Designing a nanobody against an archaeal polymerase beta nucleotidyltransferase domain-containing protein

The target, an archaeal polymerase beta nucleotidyltransferase domain-containing protein, has this sequence: MSRSSPIYQKSIQNLKSLIFETLNEENVTVILFGSRARGDFSRVSDIDIGILPGKNFDRKKLIFLKEKTEDLNIPYTVDVVDLSRVSEVFRNKALREGVVWKE

The starting nanobody, numbered sequentially along its chain, is: QVQLQESGGGLVQAGESLRLSCAASGGTFSIDAMGWFRQAPGKEREFVASIKWRNGRTYAMDFVKGRFTISRDNSKNTLYLQMNSLKPEDTAVYYCAALELFGYYGEEEGYDYWGQGTQVTVSS

Structure prediction before any mutation:
């Protein structure tokens, strides 16, 4: 499975480190969602990262995070989604299926 | 503000091809993705295809895979939809839309900017 590949596992470690560094001290929930979280991904599937901002979250850090993830040297496309700005149906599905990375 | 202008719609016969264009102007560097939606009479607007603006990765619904190709020309800030093997079921108003930041490219609610639409009519 692509999820267990050495390249994927290293990419995930790099991405997590970037997220934790960039969102340091922020009140925010971060989840992995989508096909990578469900386990029905292909080799070329995106890595979908959901962000649910808490009180007083500095939204400029989302812009910074997006720029850094696009520059990250990994062979996967990363999507950063603000779950407070999607439909309720989409948000609830993402939260139900997602794997929490930061809280 | 980003402004979007579609063109290229019209009346065609089943099996023919049509190419839609969408010119984007304004602050286009904030755009994460651009895409096409369509709305047939009496139906809800539905996602067709999108392309991430910076890296060119495309997403398309299964009902159009193999027939429609989305592409872009970043030097002209123009989005294209090449529609081949058109069917009467493809008859709809086609809308160009732009996703700023942090939306999901298949979710209509995340798109911040919309064109006025261009009619595509496919006769049998």
């Amino acid at each position: 499975m692509s999820r267990s590949s050495p390249i994927y596992q290293k990419s995930i470690q790099n991405l997590k480190s970037l997220i934790f560094e960039t969102l340091n001290e922020e009140n925010v929930t971060v989840i992995l969602f989508g096909s990578r979280a469900r386990g029905d991904f292909s080799r070329v599937s995106d890595i979908d990262i959901g962000i649910l901002p808490g009180k007083n979250f500095d939204r400029k850090k989302l812009i910074f995070l997006k720029e850094k993830t696009e520059d990250l040297n990994i062979p996967y496309t990363v999507d950063v989604v603000d779950l407070s700005r999607v439909s309720e149906v989409f948000r609830n599905k993402a939260l139900r299926e997602g794997v929490v990375w930061k809280e | 503000q980003v402004q979007l202008q579609e063109s290229g719609g019209g009346l065609v016969q089943a099996g023919e091809s049509l190419r839609l264009s969408c010119a984007a102007s304004g602050g286009t560097f904030s755009i994460d993705a651009m895409g096409w939606f369509r709305q047939a009479p009496g139906k809800e607007r539905e996602f067709v295809a999108s392309i991430k603006w910076r890296n060119g990765r495309t997403y398309a619904m299964d009902f159009v895979k193999g027939r429609f190709t989305i592409s872009r020309d970043n030097s002209k800030n123009t989005l294209y939809l090449q529609m081949n093997s058109l069917k009467p079921e493809d008859t709809a108003v086609y809308y160009c839309a732009a996703l700023e930041l942090f939306g999901y490219y298949g979710e209509e609610e995340g798109y911040d900017y919309w064109g006025q639409g261009t009619q595509v009519t496919v006769s049998s």

All structures and outcomes described here are predictions from a structural model, unverified by measurement.

Is binding enhanced by Y to F at position 59, in the binder's CDR2? No, it is predicted to be diminished. The mutation removes only a hydroxyl, but neither design can be placed reliably on the target, so no contact explains the result. The starting design remains the baseline.

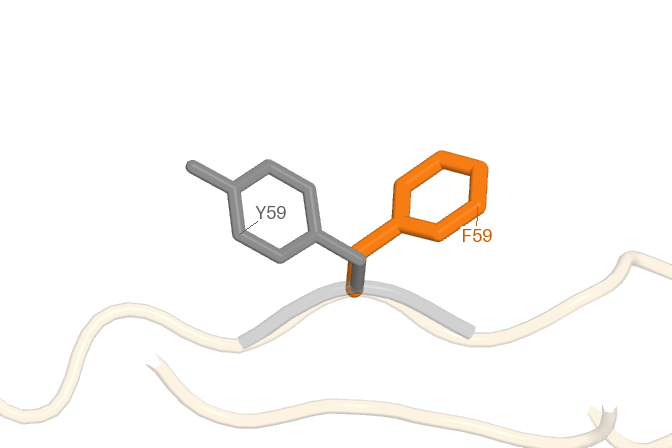
Y to F at position 59, with no target residue near enough to draw; close-ups show old side chains in gray, new ones in orange and target residues in blue. Here and below, any dashes link polar atoms that lie close in one sampled model; the description keeps to bonds found in a majority of the models.

Is binding worse or better with L to P at position 101 and Y to P at position 104, both in CDR3? Worse, by prediction. Prolines restrict a loop's backbone, but the binder's placement stays uncertain and neither can be singled out.

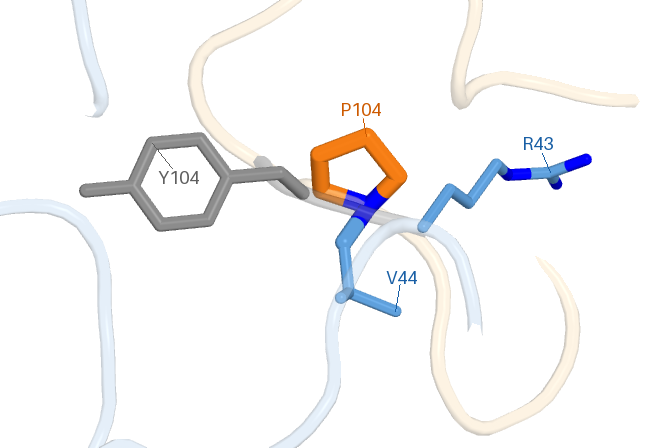
Y to P at position 104, with target R43 and V44.

Suppose a colleague expects Y to N at position 104 to weaken binding. Do the predictions agree? They do. A small polar amide replaces an aromatic ring, with no dependable structure to show why that matters.

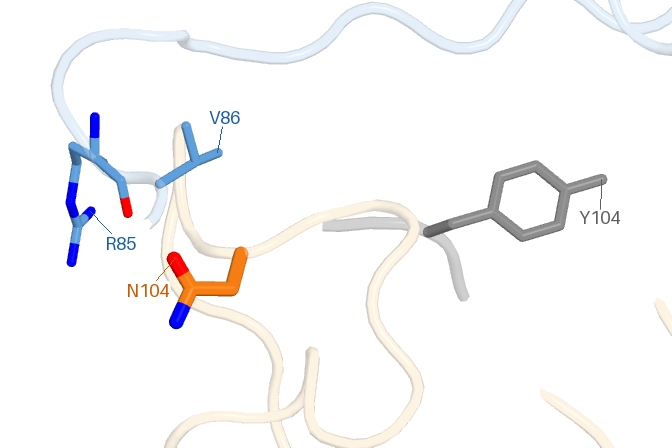
Y to N at position 104, with target R85 and V86.

Say we engineer D to S at position 32, in CDR1, and N to L at position 55, in CDR2. Gain, loss or no real change? A predicted loss. One mutation removes a charge and the other adds a hydrocarbon side chain, and the binding mode remains unresolved.

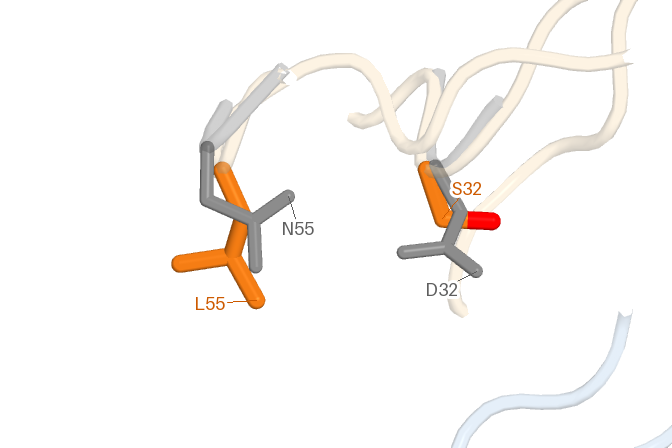
D to S at position 32 and N to L at position 55, with no target residue near enough to draw.

Does F to K at position 102 enhance binding? No, modelled binding is diminished. A positive charge replaces a hydrophobic ring in CDR3, again without trustworthy contacts to interpret.

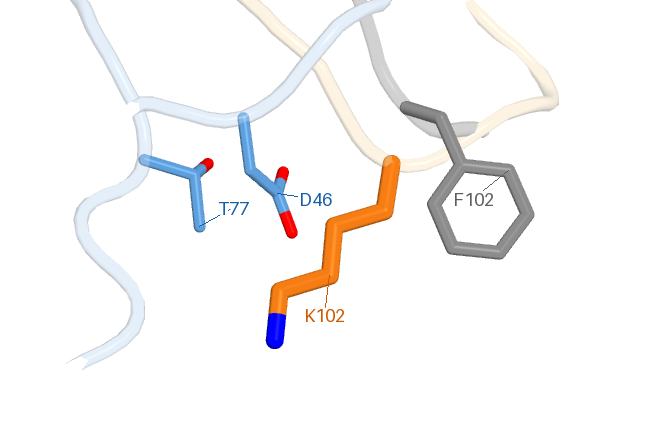
F to K at position 102, with target D46 and T77.

Is binding worse or better with R to L at position 57 and E to K at position 107? It is computed to be worse. CDR2 loses a positive charge and CDR3 has a charge reversed, but the model still cannot place the binder with confidence.

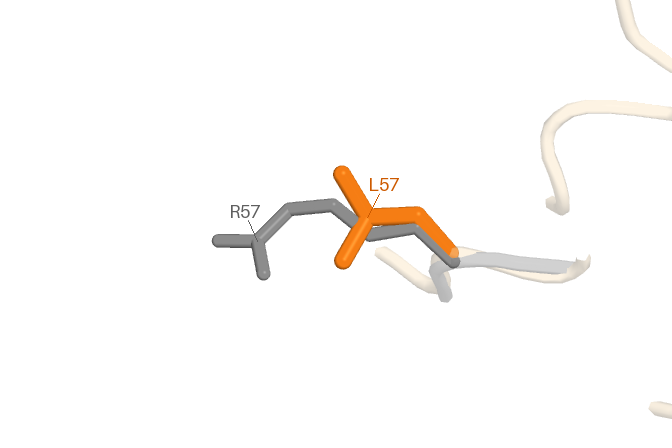
R to L at position 57, with no target residue near enough to draw.

Is it true that G to M at position 103 makes a poorer binder than the baseline? Yes, according to the prediction. Replacing glycine adds bulk and limits the flexibility of CDR3, though the structure is too uncertain to blame either effect.

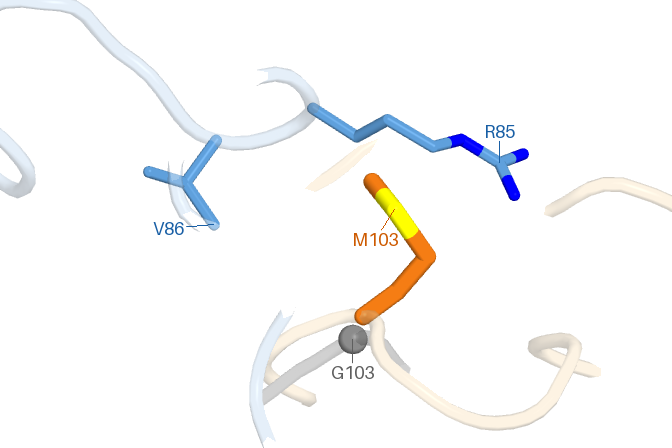
G to M at position 103, with target R85 and V86.

Say we introduce R to Y at position 57. Gain, loss or no real change? A modelled loss. Exchanging this CDR2 charge for an aromatic ring leaves the binder's placement unsettled.

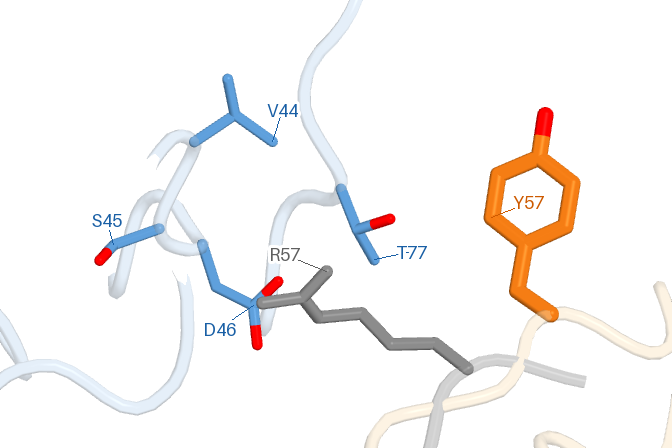
R to Y at position 57, with target V44, S45, D46 and T77.

Is binding enhanced by K to L at position 52 together with R to H at position 57? No, it is expected to be diminished. CDR2 becomes less positive, with no reliable interface to explain the effect. The baseline is still the starting design.

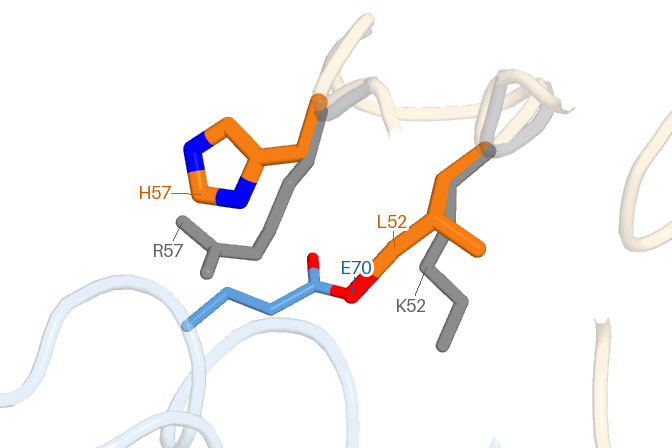
K to L at position 52 and R to H at position 57, with target E70.

Is binding worse or better with Y to P at position 104 and Y to I at position 105? Far better, by prediction, and the binder now has a well-defined position. Its P104 rests against target V81, V86 and F90, a hydrophobic patch that plausibly suits proline's compact ring. Its I105 lies against D79, in a target strand, with a backbone hydrogen bond to that residue. P104 appeared earlier in a losing pair, and neither mutation is tested alone, so the credit is shared. Both are carried into the new baseline.

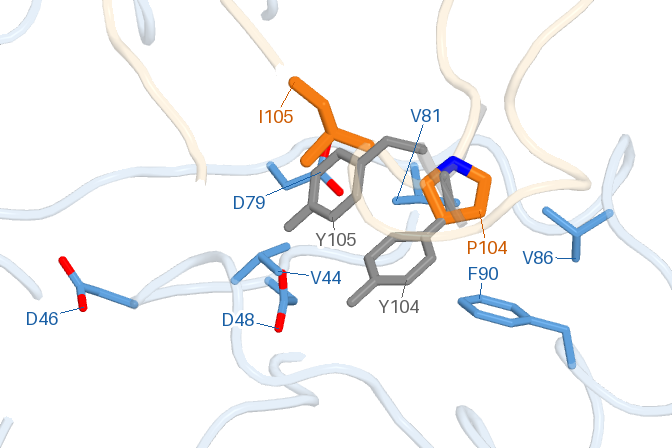
Y to P at position 104 and Y to I at position 105, with target V44, D46, D48, D79, V81, V86 and F90.

Would a colleague be justified in expecting weaker binding from L to Y at position 101 and F to E at position 102? Yes, predicted binding is far weaker, and the placement becomes uncertain. In the baseline, binder L101 touches target K66, while F102 nestles against L62, I63, K66 and D82, its backbone hydrogen-bonded to that of D82. Glutamate probably fits poorly among hydrophobic groups and beside an aspartate, although the tyrosine may contribute too.

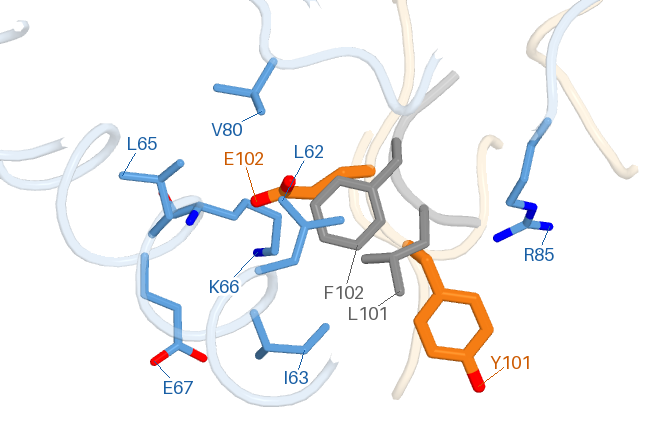
L to Y at position 101 and F to E at position 102, with target L62, I63, L65, K66, E67, V80 and R85.

Say we engineer P to L at position 104 and I to K at position 105. Gain, loss or no real change? A large predicted loss, leaving no dependable binding mode. Leucine might have suited the hydrophobic patch, and lysine might have paired with target D79. The outcome suggests that shape matters here beyond hydrophobicity and charge, though the two mutations cannot be separated.

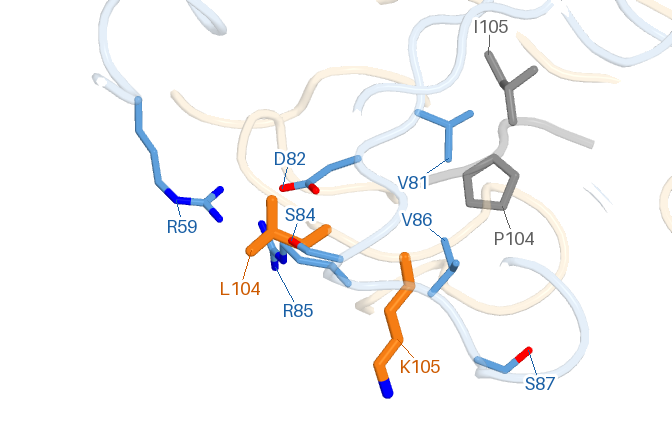
P to L at position 104 and I to K at position 105, with target R59, V81, D82, S84, R85, V86 and S87.

Do L to Q at position 101 and I to P at position 105 enhance binding? No, computed binding is greatly diminished, and the placement is again doubtful. Proline has no backbone NH, which could disrupt the hydrogen bond to target D79. Glutamine also puts a polar group where leucine meets target K66, so either may be responsible.

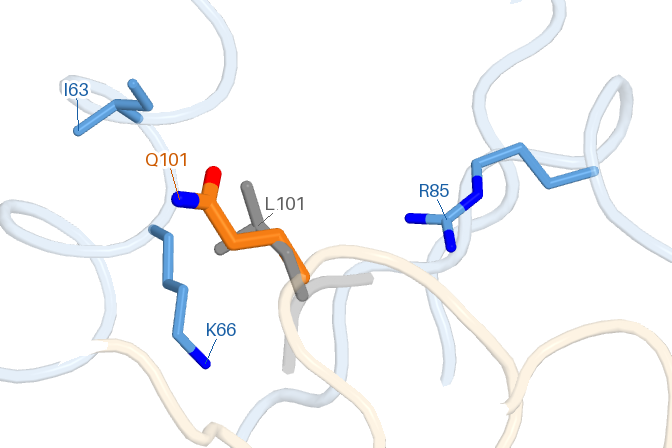
L to Q at position 101, with target I63, K66 and R85.

Is binding worse or better with I to V at position 105? It is predicted to be far worse. Valine is just one carbon smaller and keeps both the packing and the backbone hydrogen bond with target D79. Elsewhere, binder K52 no longer lies against target E70, and binder E109 loses its hydrogen bond to the backbone of target S87. Isoleucine may help seat the whole binder, but the local contacts do not explain so large a drop.

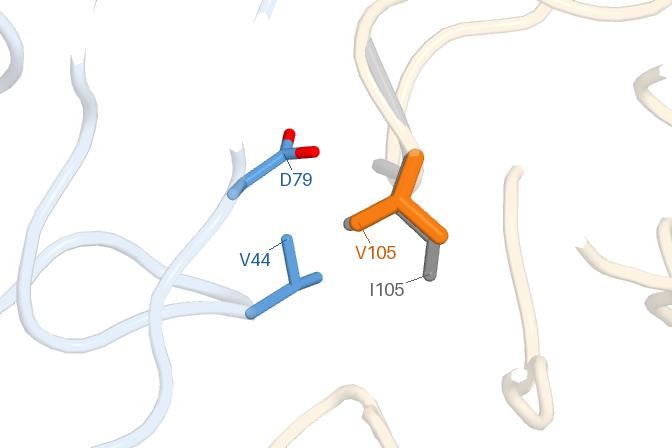
I to V at position 105, with target V44 and D79.

Is it true that L to E at position 101 with F to I at position 102 binds more poorly than the baseline? Yes, far more poorly in the model, which can no longer place it reliably. Glutamate could in principle pair with target K66, but it replaces a hydrophobic contact. Isoleucine stays hydrophobic, yet branches close to a backbone that bonds to target D82. Either could be the cause.

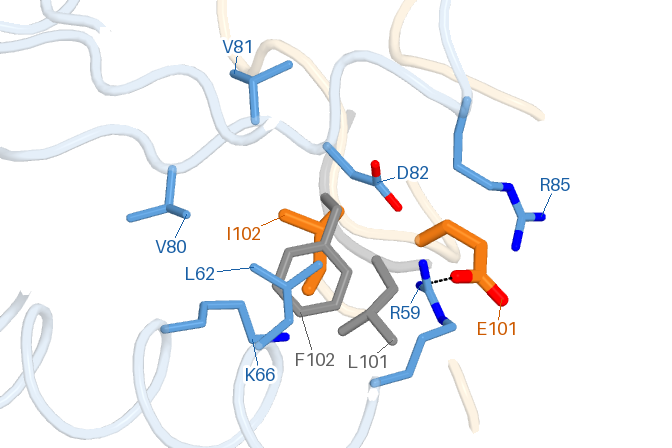
L to E at position 101 and F to I at position 102, with target R59, L62, K66, V80, V81, D82 and R85.

Say we introduce K to R at position 52 and R to I at position 57. Gain, loss or no real change? A predicted loss. Binder K52 forms a salt bridge with target E70, whereas arginine pairs with D79 and comes near the like-charged K66. Binder R57 hydrogen-bonds to the backbone of target Y76 and leans on T77, whereas isoleucine only grazes E70 and T77. Binder R54 also loses its packing against E70, and N55 its hydrogen bond to that residue's backbone. Together the mutations appear to loosen CDR2's hold around E70.

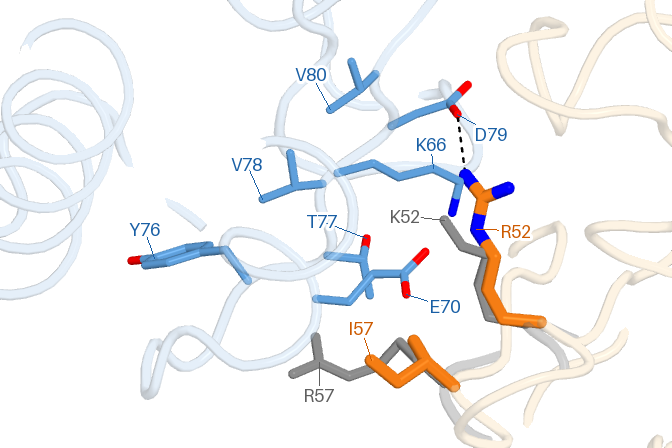
K to R at position 52 and R to I at position 57, with target K66, E70, Y76, T77, V78, D79 and V80.

Is binding enhanced by Y to R at position 59? No, it is predicted to be diminished. The tyrosine lies against target S45 and T77 and hydrogen-bonds to the backbone of V78. Arginine instead touches target D46 and forms salt bridges with D46, D48 and D79, while the binder's framework residue F47 loses contact with target V44. Charge pairs carry a cost in displaced water, and these apparently do not make up for tyrosine's fit.

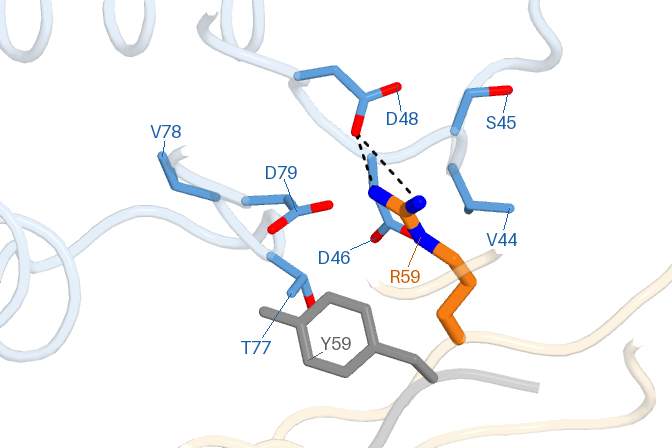
Y to R at position 59, with target V44, S45, D46, D48, T77, V78 and D79.

Is binding worse or better with F to L at position 102? Better, by prediction. Leucine keeps the contacts with target L62, K66 and D82, including the backbone hydrogen bond to D82, and exchanges I63 in the helix for V80 in the strand. Its smaller, flexible side chain may settle more comfortably between the two. This mutation joins the baseline.

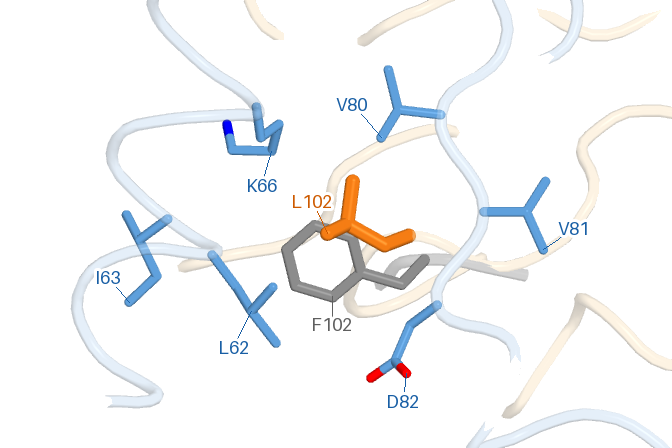
F to L at position 102, with target L62, I63, K66, V80, V81 and D82.

Suppose a colleague expects D to Q at position 32 and K to S at position 52 to weaken binding. Do the predictions agree? They do. Glutamine touches target I63 and removes aspartate's unfavorable approach to E70, but gives up its salt bridge with K66. Serine keeps only a hydrogen bond to E70 in place of lysine's packing and salt bridge. CDR3 shifts too: binder L101 trades target I63 and K66 for R85, and L102 trades V80 for I63. The lost charge pairs probably outweigh the relieved repulsion, and the baseline stands.

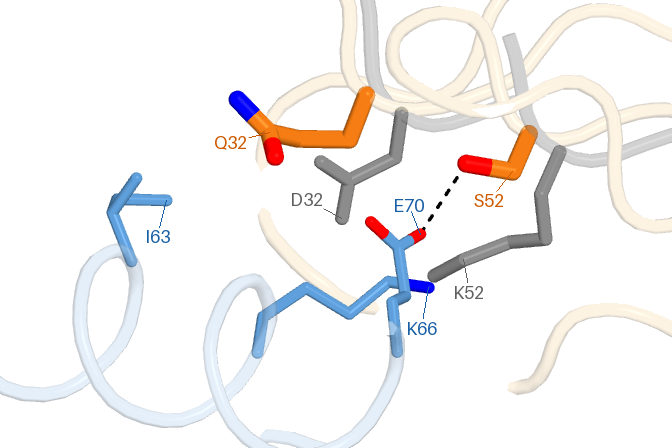
D to Q at position 32 and K to S at position 52, with target I63, K66 and E70.

The best design carries F to L at position 102, Y to P at position 104 and Y to I at position 105. It has a confidently modelled interface and is predicted to bind far better than the start. Its sequence is: QVQLQESGGGLVQAGESLRLSCAASGGTFSIDAMGWFRQAPGKEREFVASIKWRNGRTYAMDFVKGRFTISRDNSKNTLYLQMNSLKPEDTAVYYCAALELLGPIGEEEGYDYWGQGTQVTVSS

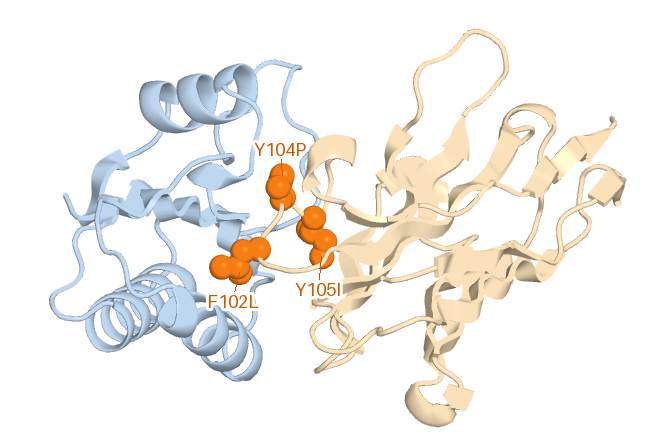
The final complex, with the target in pale blue, the binder in pale orange and side chains that differ from the start as orange spheres.

For this target, the predictions favor a closely fitted, hydrophobic CDR3. Leucines at binder positions 101 and 102 cover target L62, I63, K66 and V80, proline at 104 meets V81, V86 and F90, and isoleucine at 105 lies against D79. Backbone hydrogen bonds tie this loop to target D79 and D82. Binder E107 and E109 also rest against F90, with E109 hydrogen-bonding to S87, though no step tests them in this interface.

Around that core, the predictions favor complementary charges and hydrogen bonds to the target's backbone. Binder D32 pairs with target K66, K52 with E70, and R54 with E70 and D71, while N55, R57 and Y59 bond to the backbone at E70, Y76 and V78. Framework residues F47 and M61 cover target V44.

The predictions argue against shortening I105 to valine or trading Y59 for arginine, despite the salt bridges on offer. With less certainty, because the mutations came in pairs, they also discourage charged or polar side chains at binder positions 101 and 102, replacing P104, lysine or proline at 105, and disturbing the charges at 32, 52 and 57.